# Reading a minibinder's interface with rubrerythrin

The surface this binder covers is mostly helical, with a stretch of loop along one edge and nonpolar side chains set among charged and polar ones. It belongs to a rubrerythrin from Bacillales.

The target sequence: MYMYVNQSQGFANYQTNPQIAVMLIKEAMGDEKNDAMFYQYLISHAPDEEDRRVIQSVRNDELKHHNMFKTIYYHLTGHYPTTEEHSSFTPPRNYPDGLRRAIFGESGAVELYRRIWFAVPTEIYKNMVFEIMTDEQKHAARYNYLYAKTR

The starting 72-residue minibinder: DEDFELFEGGPDFMDYADEAKDRGEISEDIVNEIESVLFDFSLSDEEIFDILKNDPDLRDVFEAFLEAAREQ

Here is the predicted structure of the unmutated complex.
């Protein structure tokens, strides 16, 4: 918010801006806190092996995405991101509620990652962010499939 | 450390742990503990590596992963 006070409107939001990319990547990496407890909840409550394997695959993609963002951050700044404090975990009410939370979380993340995609300066980084962004769309679709099975 | 480079921040080990659990070599509780360590993004890769290498519950499966990775 304060960071946008002095930016012009129009095309600025669609232009390469390494300083904006760095800030948004750090935000994306910080938003992944508590993911482990969330995945543990879903996996432990999954009713069958199909659900469990889908959730495990999404979890493993998340670790890969974290490393990819960390790599881009390092190449843009010369540093790894600073350590941030942990936030607390609030369990879902039940397994379908957890799947619903995952659907909205994954689809919401696409919007942040799209802003990163606009901002990163090189084709390689854009391709890496594109992979991350389209994986989040894939994950939302898979969670929606699992949610439909609970009905 | 060559083992640290094989670790590559954890994704391959997370896959390995899932497969080890499917083979009956480790419990789900151990997989959950590994996941919690790898997802602690307040820790550096070096700190995570040291925890995995030294934790009495995790070090055996982590060493098995490193041995498998060295042979590739």
């Amino acid at each position: 918010m304060y960071m946008y006070v002095n930016q012009s409107q129009g095309f600025a939001n669609y232009q390469t801006n390494p300083q904006i990319a760095v800030m948004l990547i750090k935000e994306a990496m910080g938003d992944e806190k508590n993911d482990a407890m969330f995945y543990q909840y879903l996996i432990s409550h999954a009713p069958d092996e199909e659900d469990r394997r889908v959730i495990q695959s999404v979890r493993n993609d998340e670790l890969k995405h974290h490393n990819m963002f960390k790599t881009i951050y390092y190449h843009l700044t010369g540093h790894y991101p600073t350590t941030e404090e942990h936030s607390s975990f609030t369990p879902p009410r039940n397994y379908p509620d957890g799947l619903r939370r995952a659907i909205f979380g994954e689809s919401g993340a696409v919007e942040l990652y799209r802003r990163i995609w606009f901002a990163v300066p090189t084709e390689i980084y854009k391709n890496m962010v594109f992979e991350i962004m389209t994986d989040e769309q894939k994950h939302a679709a898979r969670y929606n499939y699992l949610y439909a099975k609970t009905r | 450390d060559e083992d640290f480079e094989l670790f590559e921040g954890g994704p391959d080990f997370m896959d390995y742990a899932d497969e080890a659990k499917d083979r009956g070599e480790i419990s789900e509780d151990i997989v959950n503990e590994i996941e919690s360590v790898l997802f602690d993004f307040s820790l550096s890769d070096e700190e995570i590596f040291d925890i995995l290498k030294n934790d009495p519950d995790l070090r055996d499966v982590f060493e098995a992963f490193l041995e498998a990775a060295r042979e590739q």

Nothing here is measured in a laboratory: the structures are computed, and each effect is judged from the predicted interface. Every mutant is made from, and compared with, the best design so far, called the reference.

## Helix 3 and the loop that follows

Would S42V, in the binder's loop, help or hurt the predicted interaction? It hurts badly. Ser42 makes a backbone hydrogen bond to the target's Thr83, whereas the mutant cannot be placed on the target with confidence. Valine's branching may strain the loop, but without a reliable structure that is a guess.

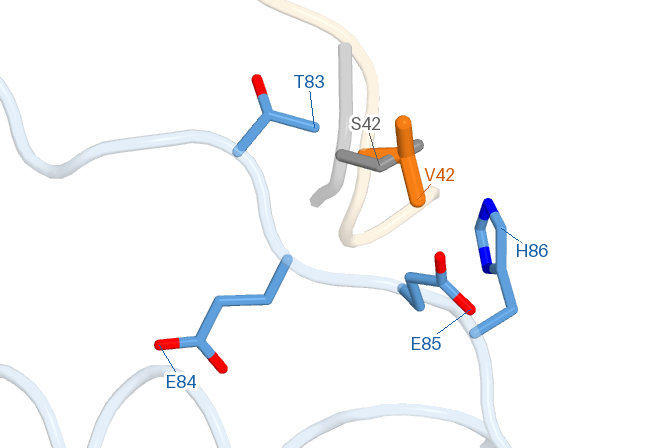
S42V, laid onto the earlier design's pose, beside the target's Thr83, Glu84, Glu85 and His86, with the old side chain gray, the new one orange and target residues blue. In every panel, a dashed line is a polar contact in that particular model; the discussion ignores those that don't recur across predictions.

Is it true that N32Y, in helix 3, leaves predicted binding about equal? No, the mutant is worse. Asn32 rests against the target's Gln40 and makes a backbone hydrogen bond with it. Tyrosine lies against the target's Ala36 and Met37 instead, the binder moves, and its Ser36 also loses a hydrogen bond to Gln40. The new packing apparently fails to repay those losses.

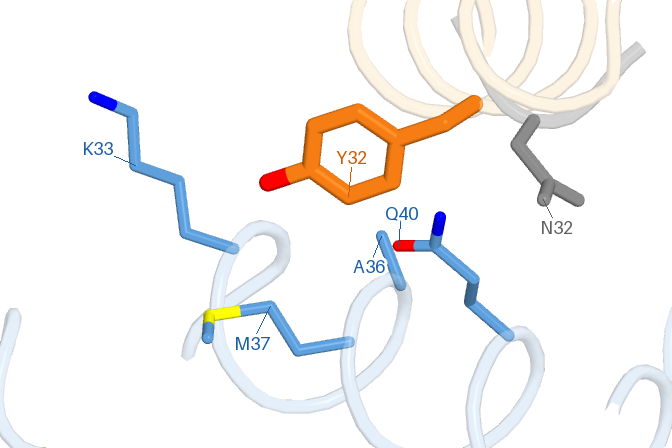
N32Y with the target's Lys33, Ala36, Met37 and Gln40.

What does E35N, also in helix 3, do to predicted affinity? It leaves it about unchanged. Glu35 touches the target's Ala36 and forms a salt bridge with its Arg59, while asparagine keeps Ala36 and hydrogen-bonds to Gln40. The binder settles differently and its Asp15 pairs with Arg59, which may compensate.

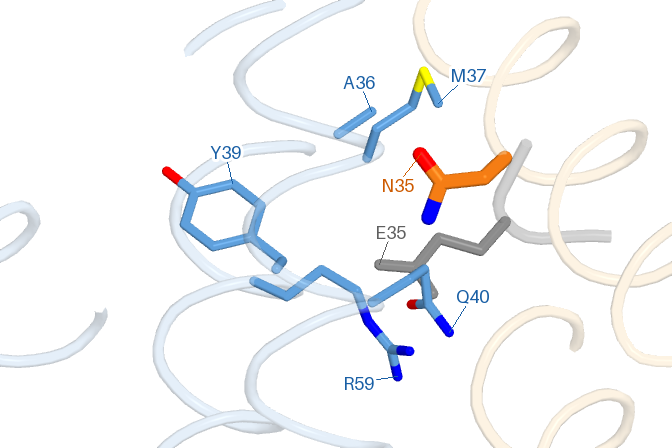
E35N with the target's Ala36, Gln40 and Arg59.

Is the predicted effect of F41L, in the loop, positive, negative or null? Negative. Leucine keeps phenylalanine's contacts with the target's Glu32 and His66 and adds Met29 and Lys70. However, the binder's Asn32 and Ser36 lose hydrogen bonds to the target's Gln40, and its Asp40 nears the like-charged target Glu32. The cost may lie in those side effects.

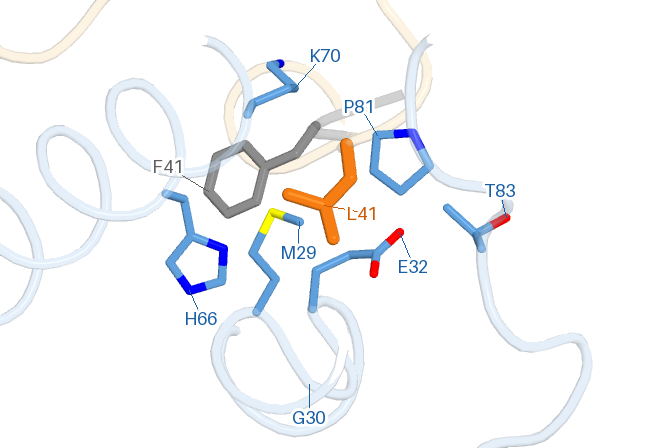
F41L, with the old binder laid onto the new pose, among the target's Met29, Glu32, His66 and Lys70.

## Helix 2

How would you characterise the predicted effect of P11V? Favourable: binding improves. Pro11, in helix 2, touches the target's Leu63, and valine reaches both Leu63 and Lys64. The binder's Gly9 gains a backbone hydrogen bond to the target's Asn67, although Glu35 loses its salt bridge. Valine plausibly covers this patch better, and it restores the backbone NH that proline lacks. The mutant becomes the reference.

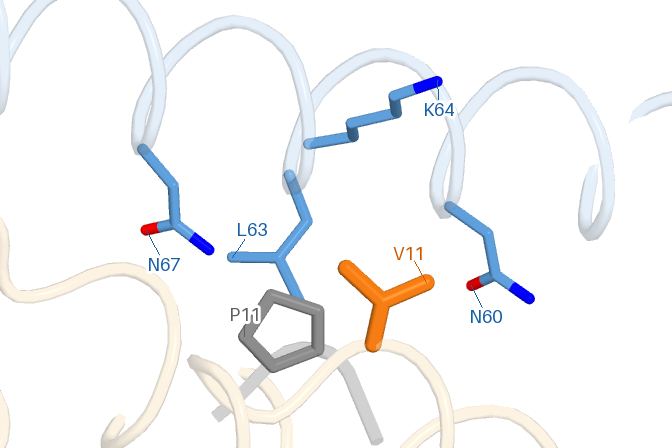
P11V with the target's Asn60, Leu63, Lys64 and Asn67.

Would D22E make the binder better? Probably not; it looks unchanged. Asp22 forms salt bridges with the target's Arg52 and Arg53. The longer glutamate keeps only Arg52, while the binder's Glu35 recovers its bridge to the target's Arg59, so the exchange may simply balance.

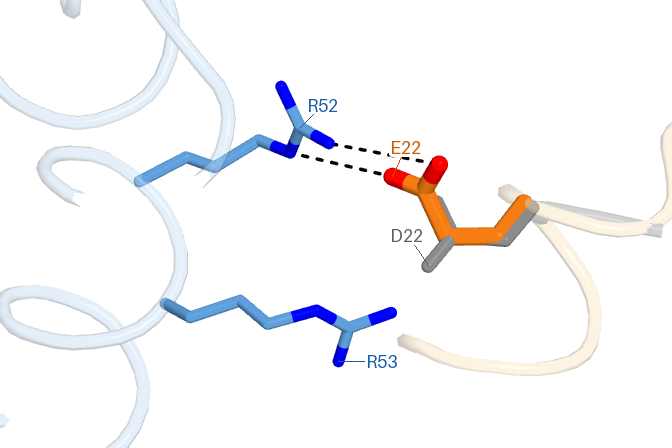
D22E with the target's Arg52 and Arg53.

Would E19D help or hurt? Neither, by the prediction. Both acids form a salt bridge with the target's Arg53, whose long, flexible side chain can presumably meet either length.

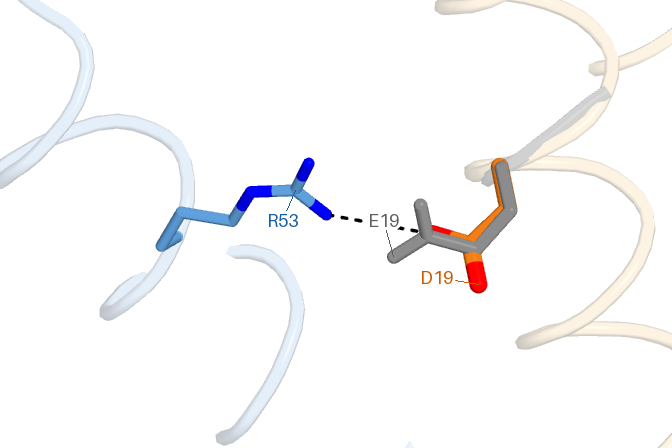
E19D with the target's Arg53.

## Around the target's Leu63

True or false: the F39Y mutant and the reference are predicted to bind about equally? False; the mutant is far worse. Phe39, in helix 3, nestles against the target's Tyr39, Arg59 and Leu63. Tyrosine hydrogen-bonds to the backbone of Arg59 and Leu63, but of that packing it retains only Leu63. A hydroxyl is costly to strip of water, and this site seems to prefer a purely nonpolar group.

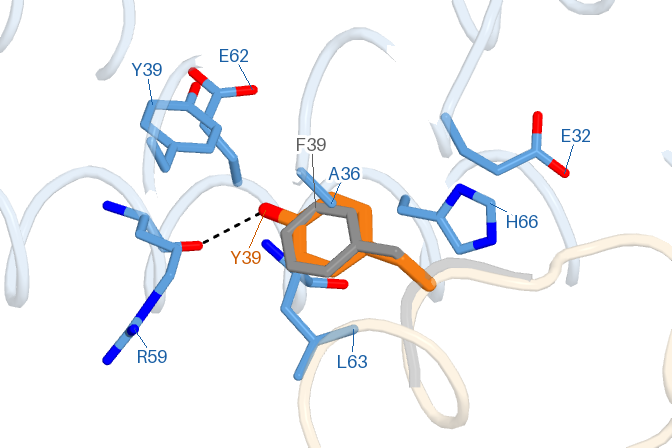
F39Y with the target's Tyr39, Arg59 and Leu63.

What does L38F, one position earlier, do to predicted affinity? It lowers it sharply. Both side chains contact the target's Leu63, but in the mutant the binder's Val11 loses Leu63 and Lys64, and Gly9 loses its bond to the target's Asn67. The larger ring probably crowds out the neighbouring contacts.

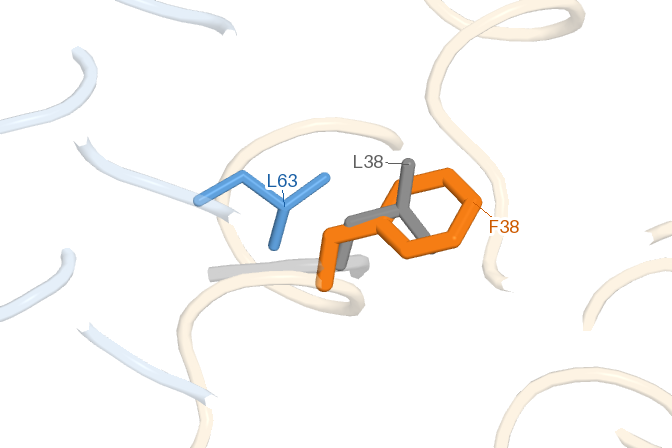
L38F with the target's Leu63.

Is V11A predicted to be positive, negative or null? Negative. Valine lies against the target's Leu63 and Lys64, while alanine only grazes Asn60 and Leu63. Together with the proline comparison, this suggests that position 11 needs enough nonpolar bulk to span the patch.

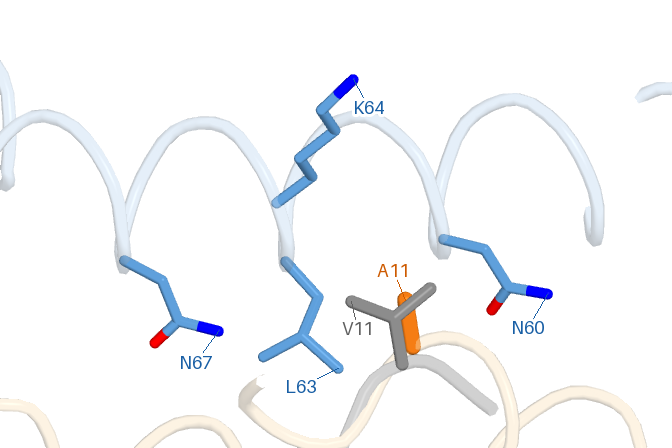
V11A with the target's Asn60, Leu63 and Lys64.

## Helices 3 and 4

How does E28K, in helix 3, affect predicted binding? Unfavourably. Glu28 only brushes the target's Ser44, and lysine finds no lasting partner. Farther away, the binder's Ser42 loses packing with the target's Thr83. These contacts explain little, though a positive charge may be unwelcome near the target's arginines.

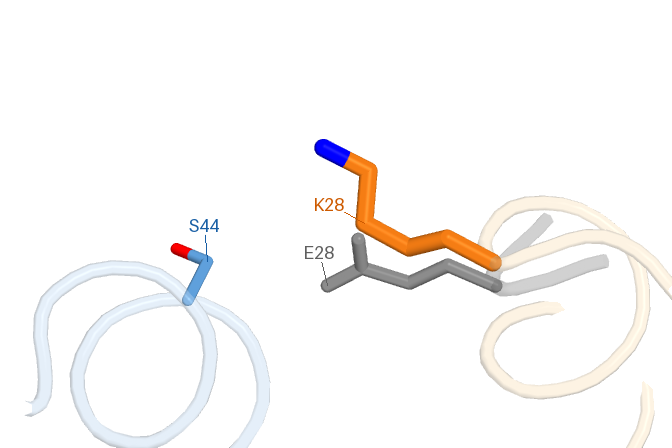
E28K with the target's Ser44.

Would E35L make the binder better? Probably, yes. In this reference Glu35 touches the target's Ala36 and Arg59 and hydrogen-bonds to Gln40, with no salt bridge. Leucine lies against Gln40 and Arg59, and the binder's Phe39 gains contact with the target's Glu32. Polar side chains have greasy stems, and covering them with leucine may cost less than burying an acid or an amide. This mutant is the new reference.

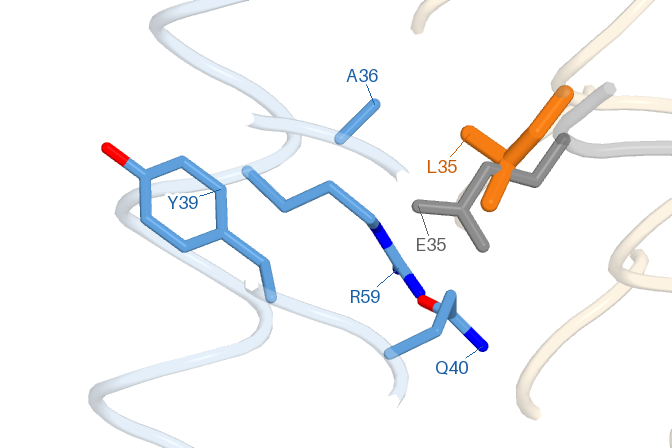
E35L with the target's Ala36, Gln40 and Arg59.

With Val11 and Leu35 in place, would N32Y help or hurt? It is again predicted to hurt. Tyrosine trades asparagine's hydrogen bond to the target's Gln40 for packing against Ala36, Met37 and Gln40. Meanwhile the binder's Leu35 loses Gln40 and Val11 loses the target's Lys64, so the ring seems to disturb contacts elsewhere.

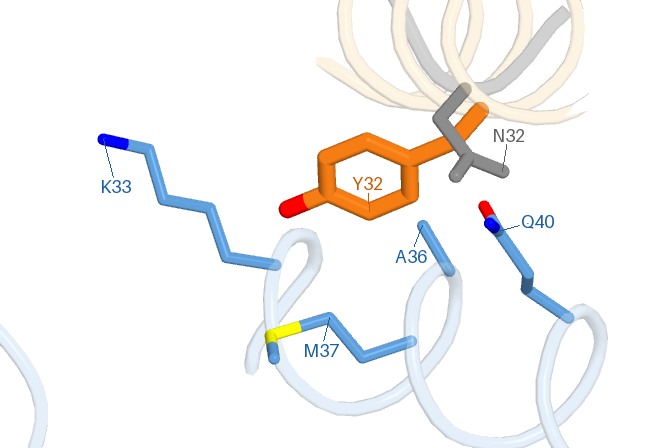
N32Y with the target's Ala36, Met37 and Gln40.

Is it true that I48W, in helix 4, binds about as well as the reference? No, it is predicted to be far worse. Ile48 makes glancing contact with the target's Lys70. Tryptophan reaches the target's Asn67, but the binder's Phe39 loses the target's Glu62 and His66. The bulky ring may wedge the surfaces apart or disturb the binder's own packing.

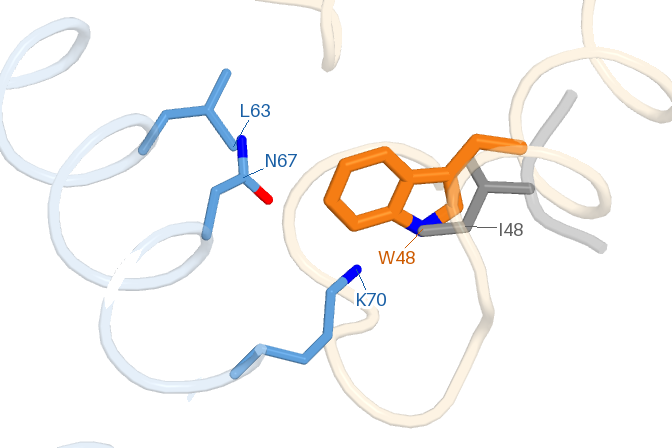
I48W with the target's Leu63, Asn67 and Lys70.

## From helix 3 into the loop

What does F39L do to predicted affinity? Very little. Phe39 now contacts the target's Glu32, Lys33, Ala36, Glu62, Leu63 and His66. Leucine keeps Ala36, Leu63 and His66, including a backbone hydrogen bond to His66. A sizeable nonpolar side chain seems sufficient, aromatic or not.

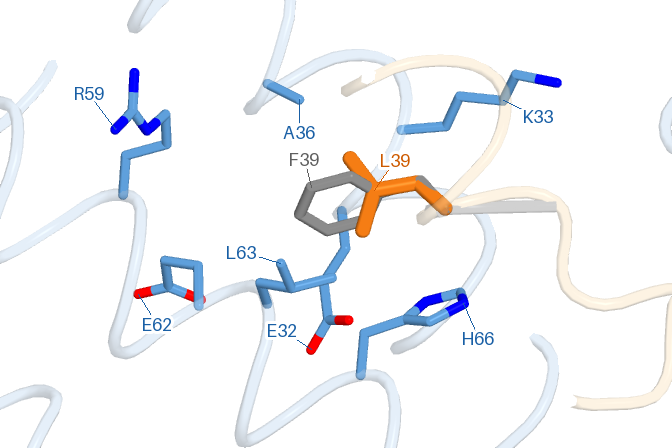
F39L with the target's Glu32, Ala36, Leu63 and His66.

Is the predicted effect of L38V positive, negative or null? Strongly negative. Valine still touches the target's Leu63, so the contacts offer little explanation. It is shorter than leucine and less comfortable in a helix, and since phenylalanine also fares badly, the position appears to demand a particular shape.

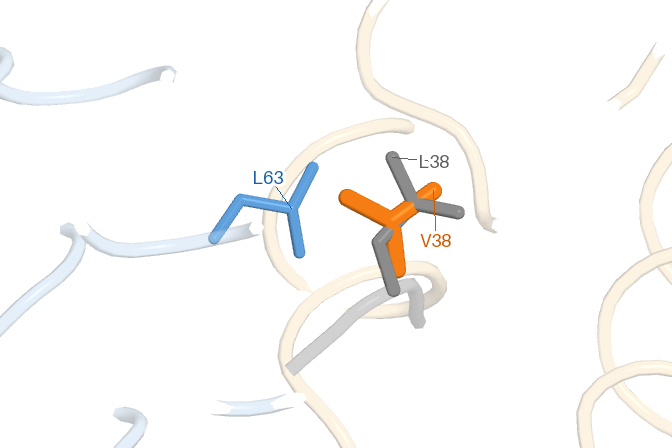
L38V with the target's Leu63.

How would you describe the predicted effect of F39N? Very unfavourable. Asparagine touches the target's Glu32 and hydrogen-bonds to its backbone, but gives up phenylalanine's contacts with Ala36, Leu63, His66 and their neighbours. As with tyrosine, new hydrogen bonding does not appear to replace nonpolar packing.

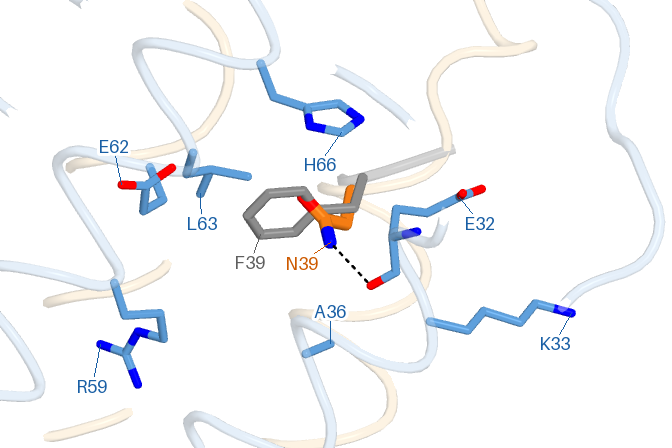
F39N with the target's Glu32, Ala36, Leu63 and His66.

Would N32E make the binder better? Probably not; it looks about the same. Glutamate drops the hydrogen bond to the target's Gln40 and just skims Met37, which the binder's Leu35 now also contacts. That bond therefore seems dispensable, and tyrosine's trouble more likely comes from its bulk.

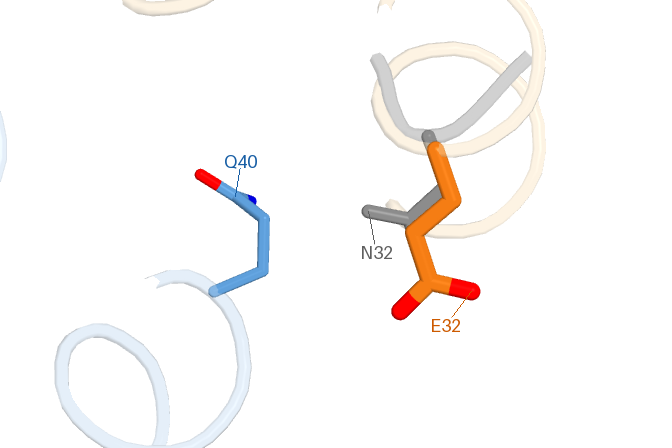
N32E with the target's Gln40.

Would F41E, in the loop, help or hurt? It is predicted to help. Phe41 lies against the target's Met29, His66 and Pro81. Glutamate keeps Pro81 and forms a salt bridge with the target's Lys33. The binder's Asp40 also gains a backbone hydrogen bond to the target's Lys70, and Ser42 a hydrogen bond to its Thr83. Charge pairing and a better seated loop may offer what neither phenylalanine nor leucine does, and the mutation is kept.

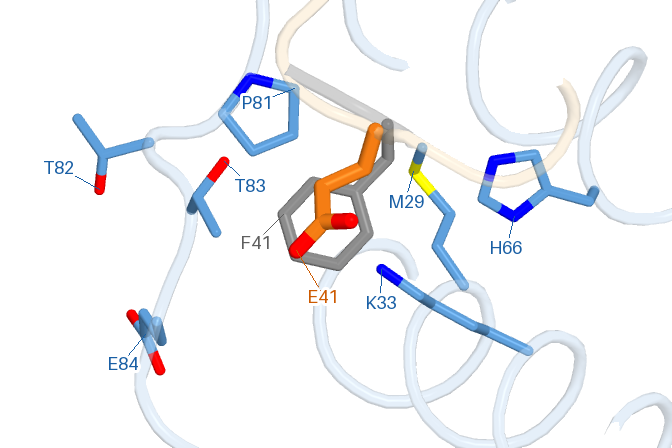
F41E with the target's Met29, Lys33, His66 and Pro81.

## The whole interface

The best design carries P11V, E35L and F41E. Its interface is modelled with confidence, and it is predicted to bind far better than the starting design.

Its sequence: DEDFELFEGGVDFMDYADEAKDRGEISEDIVNEILSVLFDESLSDEEIFDILKNDPDLRDVFEAFLEAAREQ

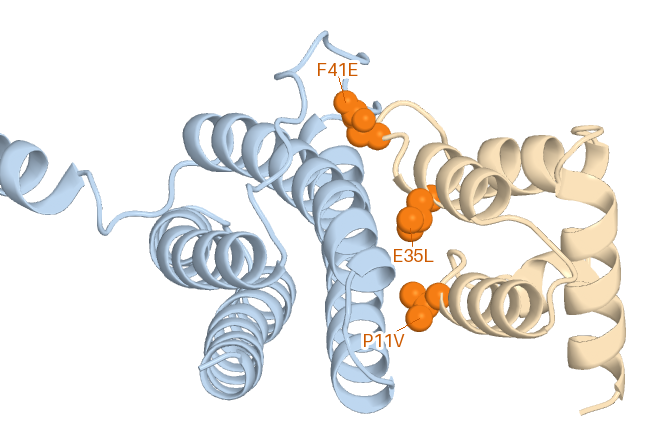
The final complex, with the target pale blue, the binder pale orange and the side chains that differ from the start as orange spheres.

What does this target want from a binder? The predictions favour a nonpolar centre around the target's Leu63, supplied by valine at binder position 11, leucine at 38, and phenylalanine or leucine at 39. Beside it, they favour leucine at 35, lying along the target's Gln40 and Arg59.

At the edges they favour acids facing basic residues: binder Glu41 with the target's Lys33, and Asp18 and Asp22 with its Arg59 and Arg52. Asp18 is never varied, and either acid serves at 19 and 22. Serine is worth keeping at 42, next to the target's Thr83, and position 32 accepts asparagine or glutamate.

They disfavour polar groups at binder position 39, bulky rings at 32, 38 and 48, alanine at 11, valine at 38 or 42, leucine at 41 and lysine at 28.